Designing a minibinder against a Paeniclostridium response regulator

A tryptophan sits in a loop of our target, a LytR/AlgR family response regulator transcription factor from Paeniclostridium, at a site that also takes in a strand and neighboring helices. Every structure and binding effect described here comes from computation, and none has been measured.

The target, possibly one domain of the full protein: MLKIAICEDEQSQRELVKNYINRSLLNKNYEIFEFKSGEELIANYPQKLDILFLDIQMEEINGMDTARTIRTFDNNVEIIFITGIWDYVQEGYEVRAYRYIIKPIGFDNFDSQLNLCIREIENKKKA

The starting binder: LFKGVKKPPFLEAFFIGGGMYLLVQDEDGTYWYKSPDMEEVREVSKEEFERLKKEVEDLALAQ

The two are predicted to dock like this:
Amino acid sequence: MLKIAICEDEQSQRELVKNYINRSLLNKNYEIFEFKSGEELIANYPQKLDILFLDIQMEEINGMDTARTIRTFDNNVEIIFITGIWDYVQEGYEVRAYRYIIKPIGFDNFDSQLNLCIREIENKKKA
Amino acid sequence: LFKGVKKPPFLEAFFIGGGMYLLVQDEDGTYWYKSPDMEEVREVSKEEFERLKKEVEDLALAQ
Repeated sequence: MLKIAICEDEQSQRELVKNYINRSLLNKNYEIFEFKSGEELIANYPQKLDILFLDIQMEEINGMDTARTIRTFDNNVEIIFITGIWDYVQEGYEVRAYRYIIKPIGFDNFDSQLNLCIREIENKKKA
Repeated sequence: LFKGVKKPPFLEAFFIGGGMYLLVQDEDGTYWYKSPDMEEVREVSKEEFERLKKEVEDLALAQ
């Protein structure tokens, strides 16, 4: 069972990503966790989280600082940045992100990238 | 890479094998590509961009 988190302060963007996940994983077993801020995510971090969709443009701590904090205690979660800013693309490498994607993202591309990520996770479990 | 472009309509970065692959379409409609081995992005045609994107996605699937 996949555990997937969405961390995004705008409700409409969280609902879009959730809709995309539900459509992409129609016949799969998964659980979705939603967070409105990096602080909330860190304070309530799910056990054995597989995938994190993370926006960078959030108040108080931004998504890149959130990712850095997460990496102090979880080196395995696949982090996919979906964000409106591109200034942090180099930092995505430093936090070992899986992907960095500029908004808006269409369903076909989201579906492709999510399934690539799931394959990577499945391959790591068999290694 | 960022020639006064504030926000490209398309950017994806793939982090594979300790390197970064970058695929960008800027606001002027120009396509750019960078592999980890390249010092700078290079301009590519739309046709080459689509082929490179597929190649990078295939690399992401490699065991």

That tryptophan is W86. The binder has 63 residues, so any higher number belongs to the target. Its opening loop lies against W86, its first strand pairs with the target strand at Y100 and I102, and its helix reaches N109, Q113, L116 and R119. Each trial mutates the working design, the best so far, and is compared with it.

Trial 1. Problem: What happens when E12D and F15L shorten two side chains on the binder's first strand? Solution: The variant is predicted to bind far more weakly and is dropped. E12 had packed against target I101 and hydrogen-bonded to N109, while F15 lay among G92, Y93 and A97 through Y100. Shorter side chains may fall short of these partners, but the variant has no reliable pose to inspect.

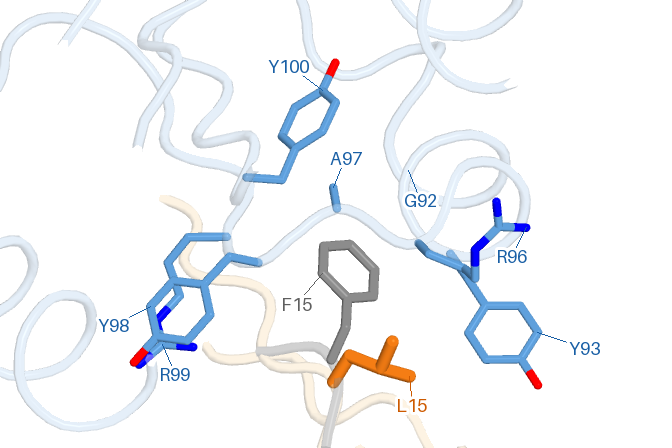
F15L laid onto the earlier design's pose near target G92, Y93 and Y100, with the old side chain gray, the new one orange and target residues blue. In every panel, a dashed line is a polar contact in that particular model; some don't hold up in repeat predictions, and the text doesn't count them.

Trial 2. Problem: How does the same strand take A13I with F15Q? Solution: The predicted loss is large. A13 had paired its backbone with target Y100. Isoleucine adds bulk there, and glutamine brings a polar amide to the partly aromatic surroundings of F15. Either could be costly, and the calculation finds no convincing placement for the binder.

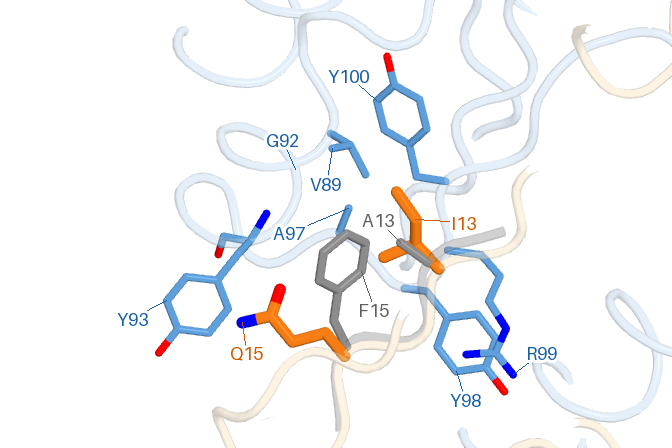
F15Q and A13I laid onto the earlier design's pose near target V89, Y93 and Y100.

Trial 3. Problem: Suppose asparagine enters both the opening loop and the strand, through V5N and E12N? Solution: The pair is disfavored by the calculation. V5 rested on target W86, which N5 only grazes. N12 still hydrogen-bonds to N109 but gives up the packing against I101. Both positions lose nonpolar contact, a plausible cost, and the starting design stays.

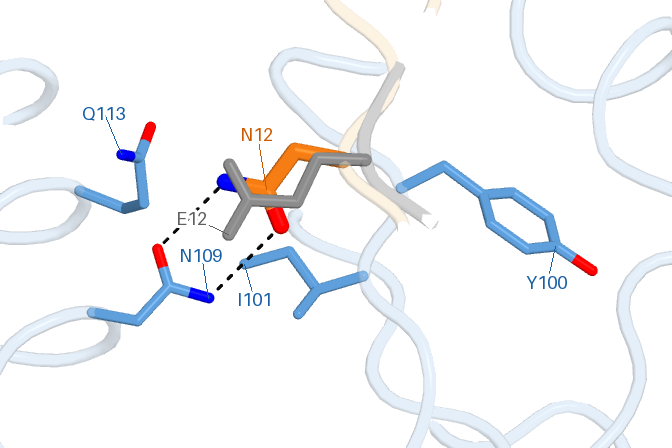
E12N beside target I101, N109 and Q113.

Trial 4. Problem: What does P9M do at the beginning of the first strand? Solution: It brings a predicted gain and is carried forward. P9 had no lasting contact, and M9 merely brushes target I102. Elsewhere, binder F2 and L11 reach V89, and E12 gains a hydrogen bond to Q113 as E57 loses one. Removing proline's backbone constraint may let the neighboring residues settle differently.

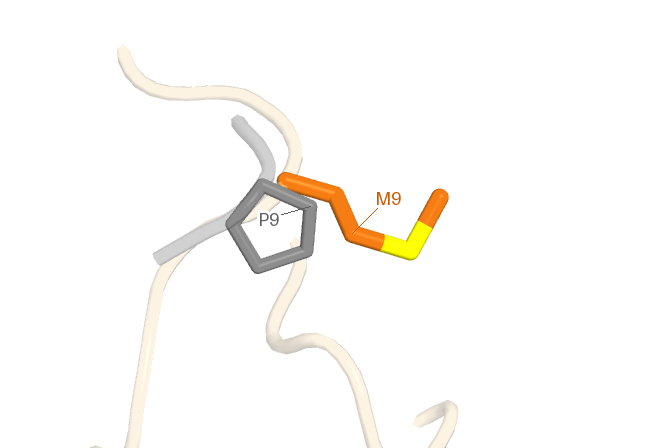
P9M, with no target residue near enough to be drawn.

Trial 5. Problem: What follows from F14M in the strand and A60S in the helix? Solution: The variant is predicted to bind more tightly and becomes the working design. M14 lies against target R99, as F14 did. A60 hardly met R99, whereas the new serine hydrogen-bonds to both Y98 and R99. Binder F15 adds a backbone bond to Y98, L11 reaches W86 and M20 reaches Y93, though E12 loses its bond to N109. The hydroxyl is an appealing explanation, but the mutations are not tested apart.

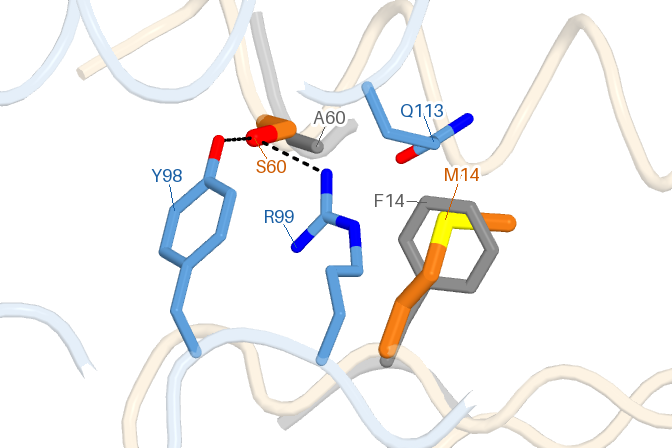
F14M and A60S near target Y98, R99 and Q113.

Trial 6. Problem: Do P8M in the loop and F10N in the strand change anything? Solution: Predicted binding is about the same, and neither is kept. Methionine covers target W86 as proline did. Position 10 stays peripheral, trading a light touch on I102 and N109 for one on P104. Other contacts come and go, perhaps cancelling out.

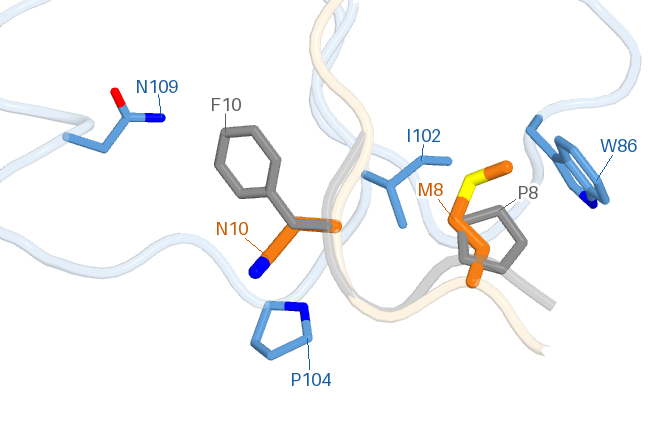
P8M and F10N near target W86, I102, P104 and N109.

Trial 7. Problem: What if L11V in the strand and L61V in the helix each shorten a leucine? Solution: The calculation strongly disfavors the pair. V11 keeps target W86 and I102, backbone bond included, but no longer reaches Y100. V61 keeps R119 but loses L116, and binder S60 loses its bond to Y98. Leucine's extra reach may matter at either position.

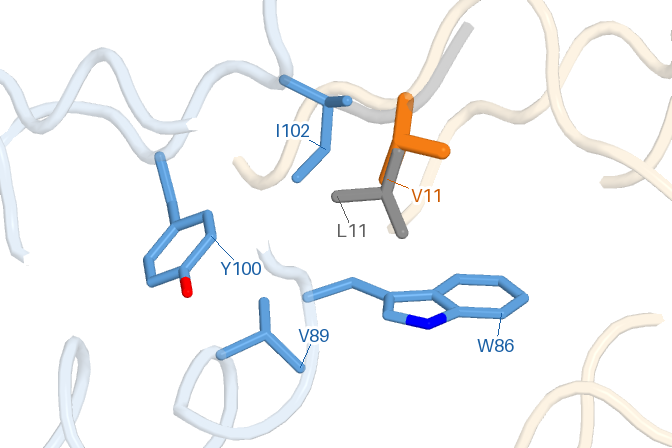
L11V among target W86, V89, Y100 and I102.

Trial 8. Problem: How do two loop mutations, F2V and E39K, fare together? Solution: They leave predicted binding essentially unchanged, so the working design stands. F2 lay against target W86 and V89, while V2 holds no persistent contact. Position 39 has none with either charge. The aromatic ring at position 2 appears dispensable here.

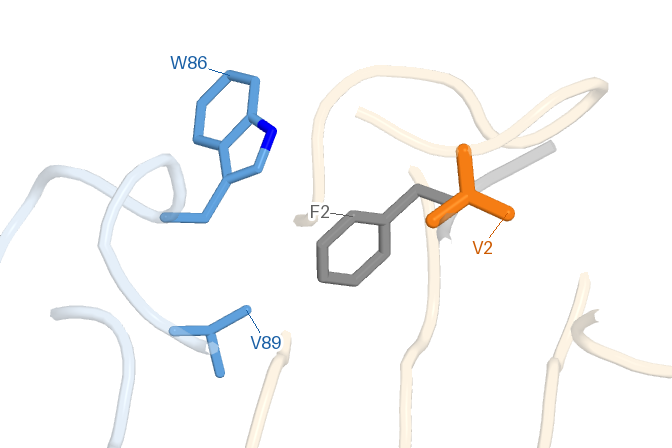
F2V beside target W86 and V89.

Trial 9. Problem: And if F2V is paired with V24I, in the second strand? Solution: This combination is favored by the calculation, and both mutations are kept. V2 gives up target V89 but stays on W86, and position 24, formerly out of contact, just touches that ring. Binder V5 also packs there and E12 regains N109, while L11 loses Y100 and F15 loses Y98. Aliphatic side chains gathering around the tryptophan may help, and trial 8 hints at a role for I24, though it is never tried alone.

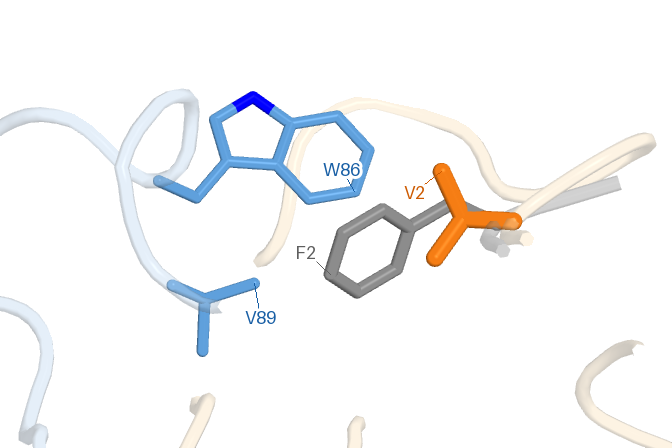
F2V in this variant, with target W86 and V89.

Trial 10. Problem: What comes of A13V together with M14F, which restores the original phenylalanine? Solution: A large predicted loss rules the pair out. V13 keeps the backbone bond to target Y100 and adds packing on V89 and Y100. F14 meets R99 as methionine did, but binder E12 loses its bond to Q113. Added contact need not mean better fit: the larger side chains may crowd the paired strands.

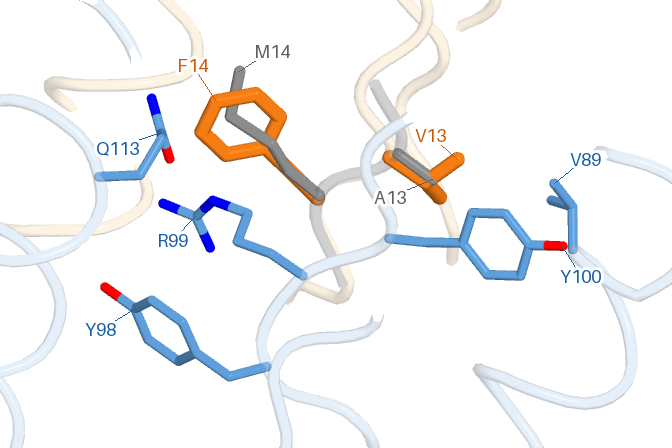
A13V and M14F near target V89, R99 and Y100.

Trial 11. Problem: What is the effect of S60I alone, in the helix? Solution: The variant is predicted to bind much more weakly and is set aside. Serine hydrogen-bonded to target R99, whereas isoleucine only skims Y98, R99 and E120. This single mutation suggests that a small polar side chain suits these polar neighbors far better than a bulky nonpolar one.

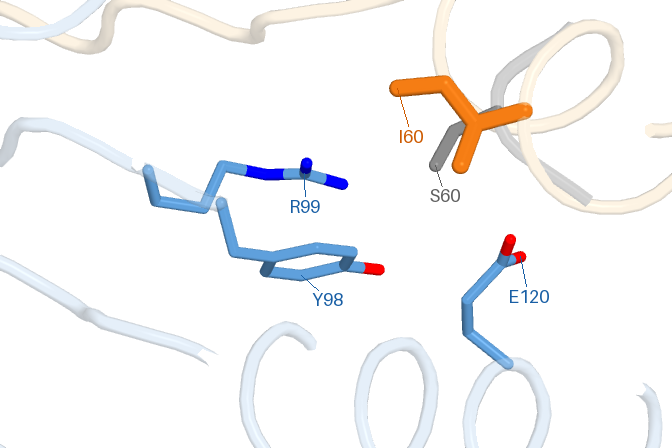
S60I beside target Y98, R99 and E120.

Trial 12. Problem: How does the binder respond to V2I in the loop plus E12G, A13I and F15R in the strand? Solution: The set is heavily disfavored by the calculation. V2 had rested on target W86. Glycine removes the side chain of E12, which by now forms a salt bridge with R99 and hydrogen bonds with N109 and Q113. Position 13 grows, and position 15 puts a charge where a ring met Y93 and Y100. With no trustworthy pose, the blame cannot be divided.

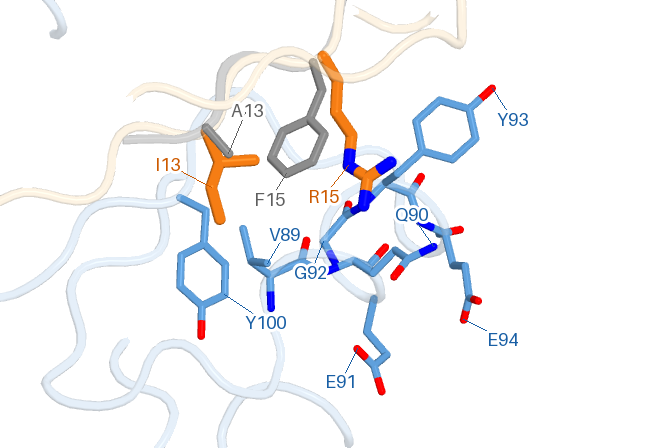
F15R and A13I laid onto the earlier design's pose near target V89, Y93 and Y100.

Trial 13. Problem: What about A13M in the strand with E57Y in the helix? Solution: The outcome is a steep predicted loss. M13 keeps its backbone bond and reaches target V89, A97 and Y100, while binder F15 loses G92 and A97, as though displaced by the methionine. Y57 keeps a hydrogen bond to Q113 and adds one to N109, but gives up L116. Either mutation could be responsible.

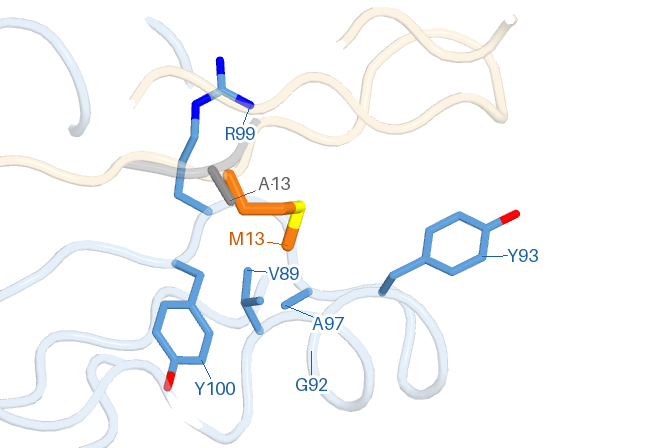
A13M among target V89, G92, A97 and Y100.

Trial 14. Problem: What do L23F and K34L in the second and third strands, E39K in a loop and E50K in the helix do together? Solution: The variant is predicted to bind more tightly, and all four are carried forward. None of these positions holds a steady contact with the target, before or after, although binder S60 gains a hydrogen bond to target E120. The binder's own packing or more positive charge might contribute, but the contacts do not settle the cause.

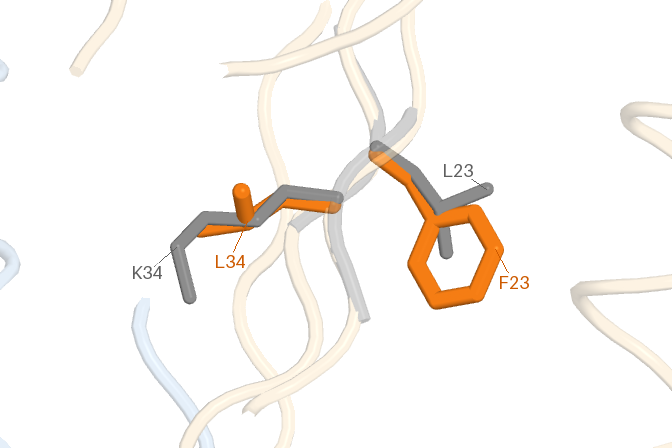
L23F and K34L, with no target residue near enough to be drawn.

Trial 15. Problem: Where do A13G and M14I take the first strand? Solution: They lead to a large predicted loss and are discarded. G13 still pairs with target Y100, and I14 still meets R99. Binder L11, F15 and M20 gain packing, but L1 leaves Q90, and V2 and V5 leave W86. Glycine's flexibility or isoleucine's branching may shift the strand enough to loosen the loop.

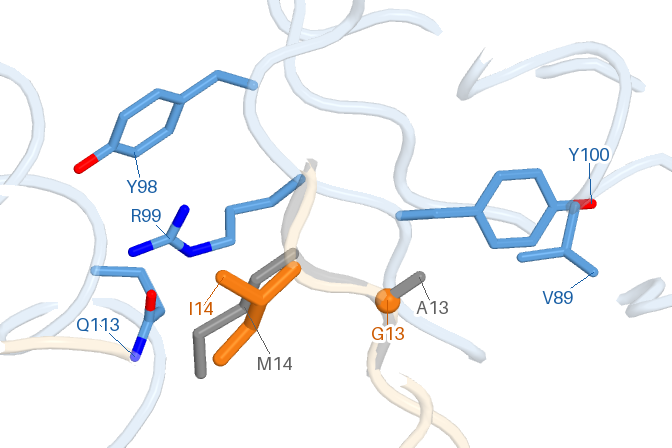
A13G and M14I near target V89, R99 and Y100.

Trial 16. Problem: What results from V5L, E12W, A13H and E57Q, spread over loop, strand and helix? Solution: The variant is predicted to bind far more weakly. V5 had packed on target W86, and E57 met Q113 and L116. Rings now replace both the E12 carboxylate that paired with R99 and the small A13 beside Y100. Crowding and lost charge are plausible causes, but no dependable pose emerges to show them.

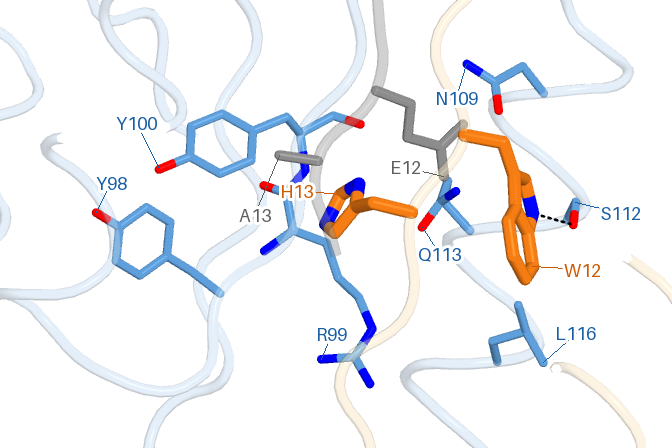
E12W and A13H laid onto the earlier design's pose near target R99, Y100, N109 and Q113.

Trial 17. Problem: How do two amides fare, F10Q in the strand and L61N in the helix? Solution: The calculation disfavors them by a wide margin. Position 10 loses its faint touch on target N109, and N61 stays against R119. Farther off, binder V5 leaves W86, E12 loses its salt bridge with R99 and S60 loses its bond to E120. Position 10 took an amide in trial 6 without a net cost, so suspicion falls on L61N, though it is not isolated.

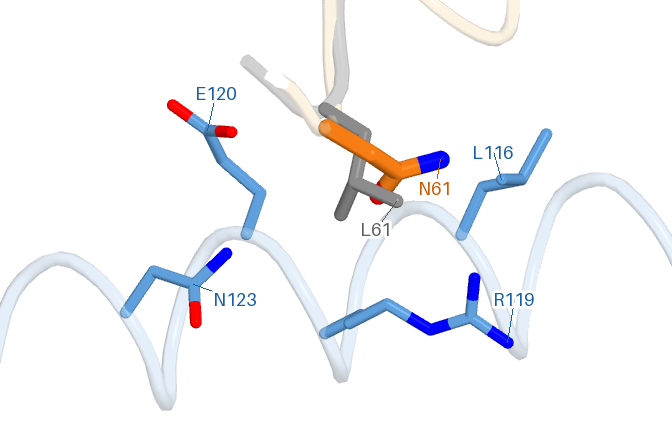
L61N near target L116, R119, E120 and N123.

The best design overall comes from trial 14 and is predicted, with a confidently modelled interface, to bind far more tightly than the start. It carries F2V, P9M, F14M, L23F, V24I, K34L, E39K, E50K and A60S.

Its sequence: LVKGVKKPMFLEAMFIGGGMYLFIQDEDGTYWYLSPDMKEVREVSKEEFKRLKKEVEDLSLAQ

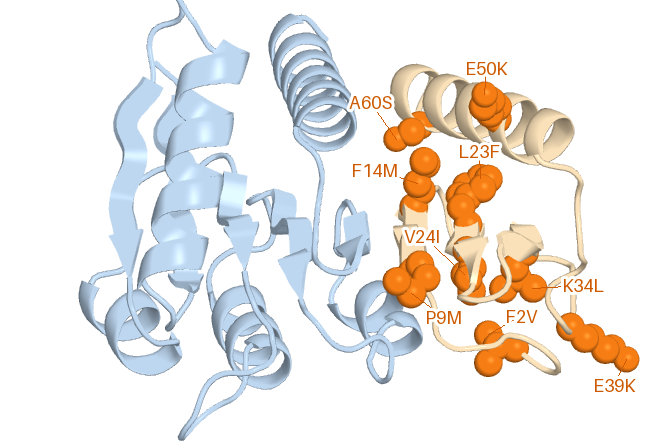
The final complex, with the target pale blue, the binder pale orange and side chains that differ from the start as orange spheres.

What does this target want? The predictions favor a binder strand whose backbone pairs with target Y100 and I102. Along it they favor leucine at 11 against W86 and I102, glutamate at 12 for R99, N109 and Q113, alanine at 13, methionine at 14 against R99, and phenylalanine at 15 among G92, Y93, A97 and Y100. Methionine is preferred to proline at 9. Around W86, nonpolar residues at 2, 5 and 8 do well. In the helix, the favored design has K53 and E57 hydrogen-bonding to N109 and Q113, a small hydroxyl at 60 for R99 and E120, and leucine at 61 against R119.

The predictions argue against isoleucine at 60, against either enlarging A13 or reducing it to glycine, and against replacing E12, F15 or either interface leucine. Only the first of these warnings rests on a mutation tested alone.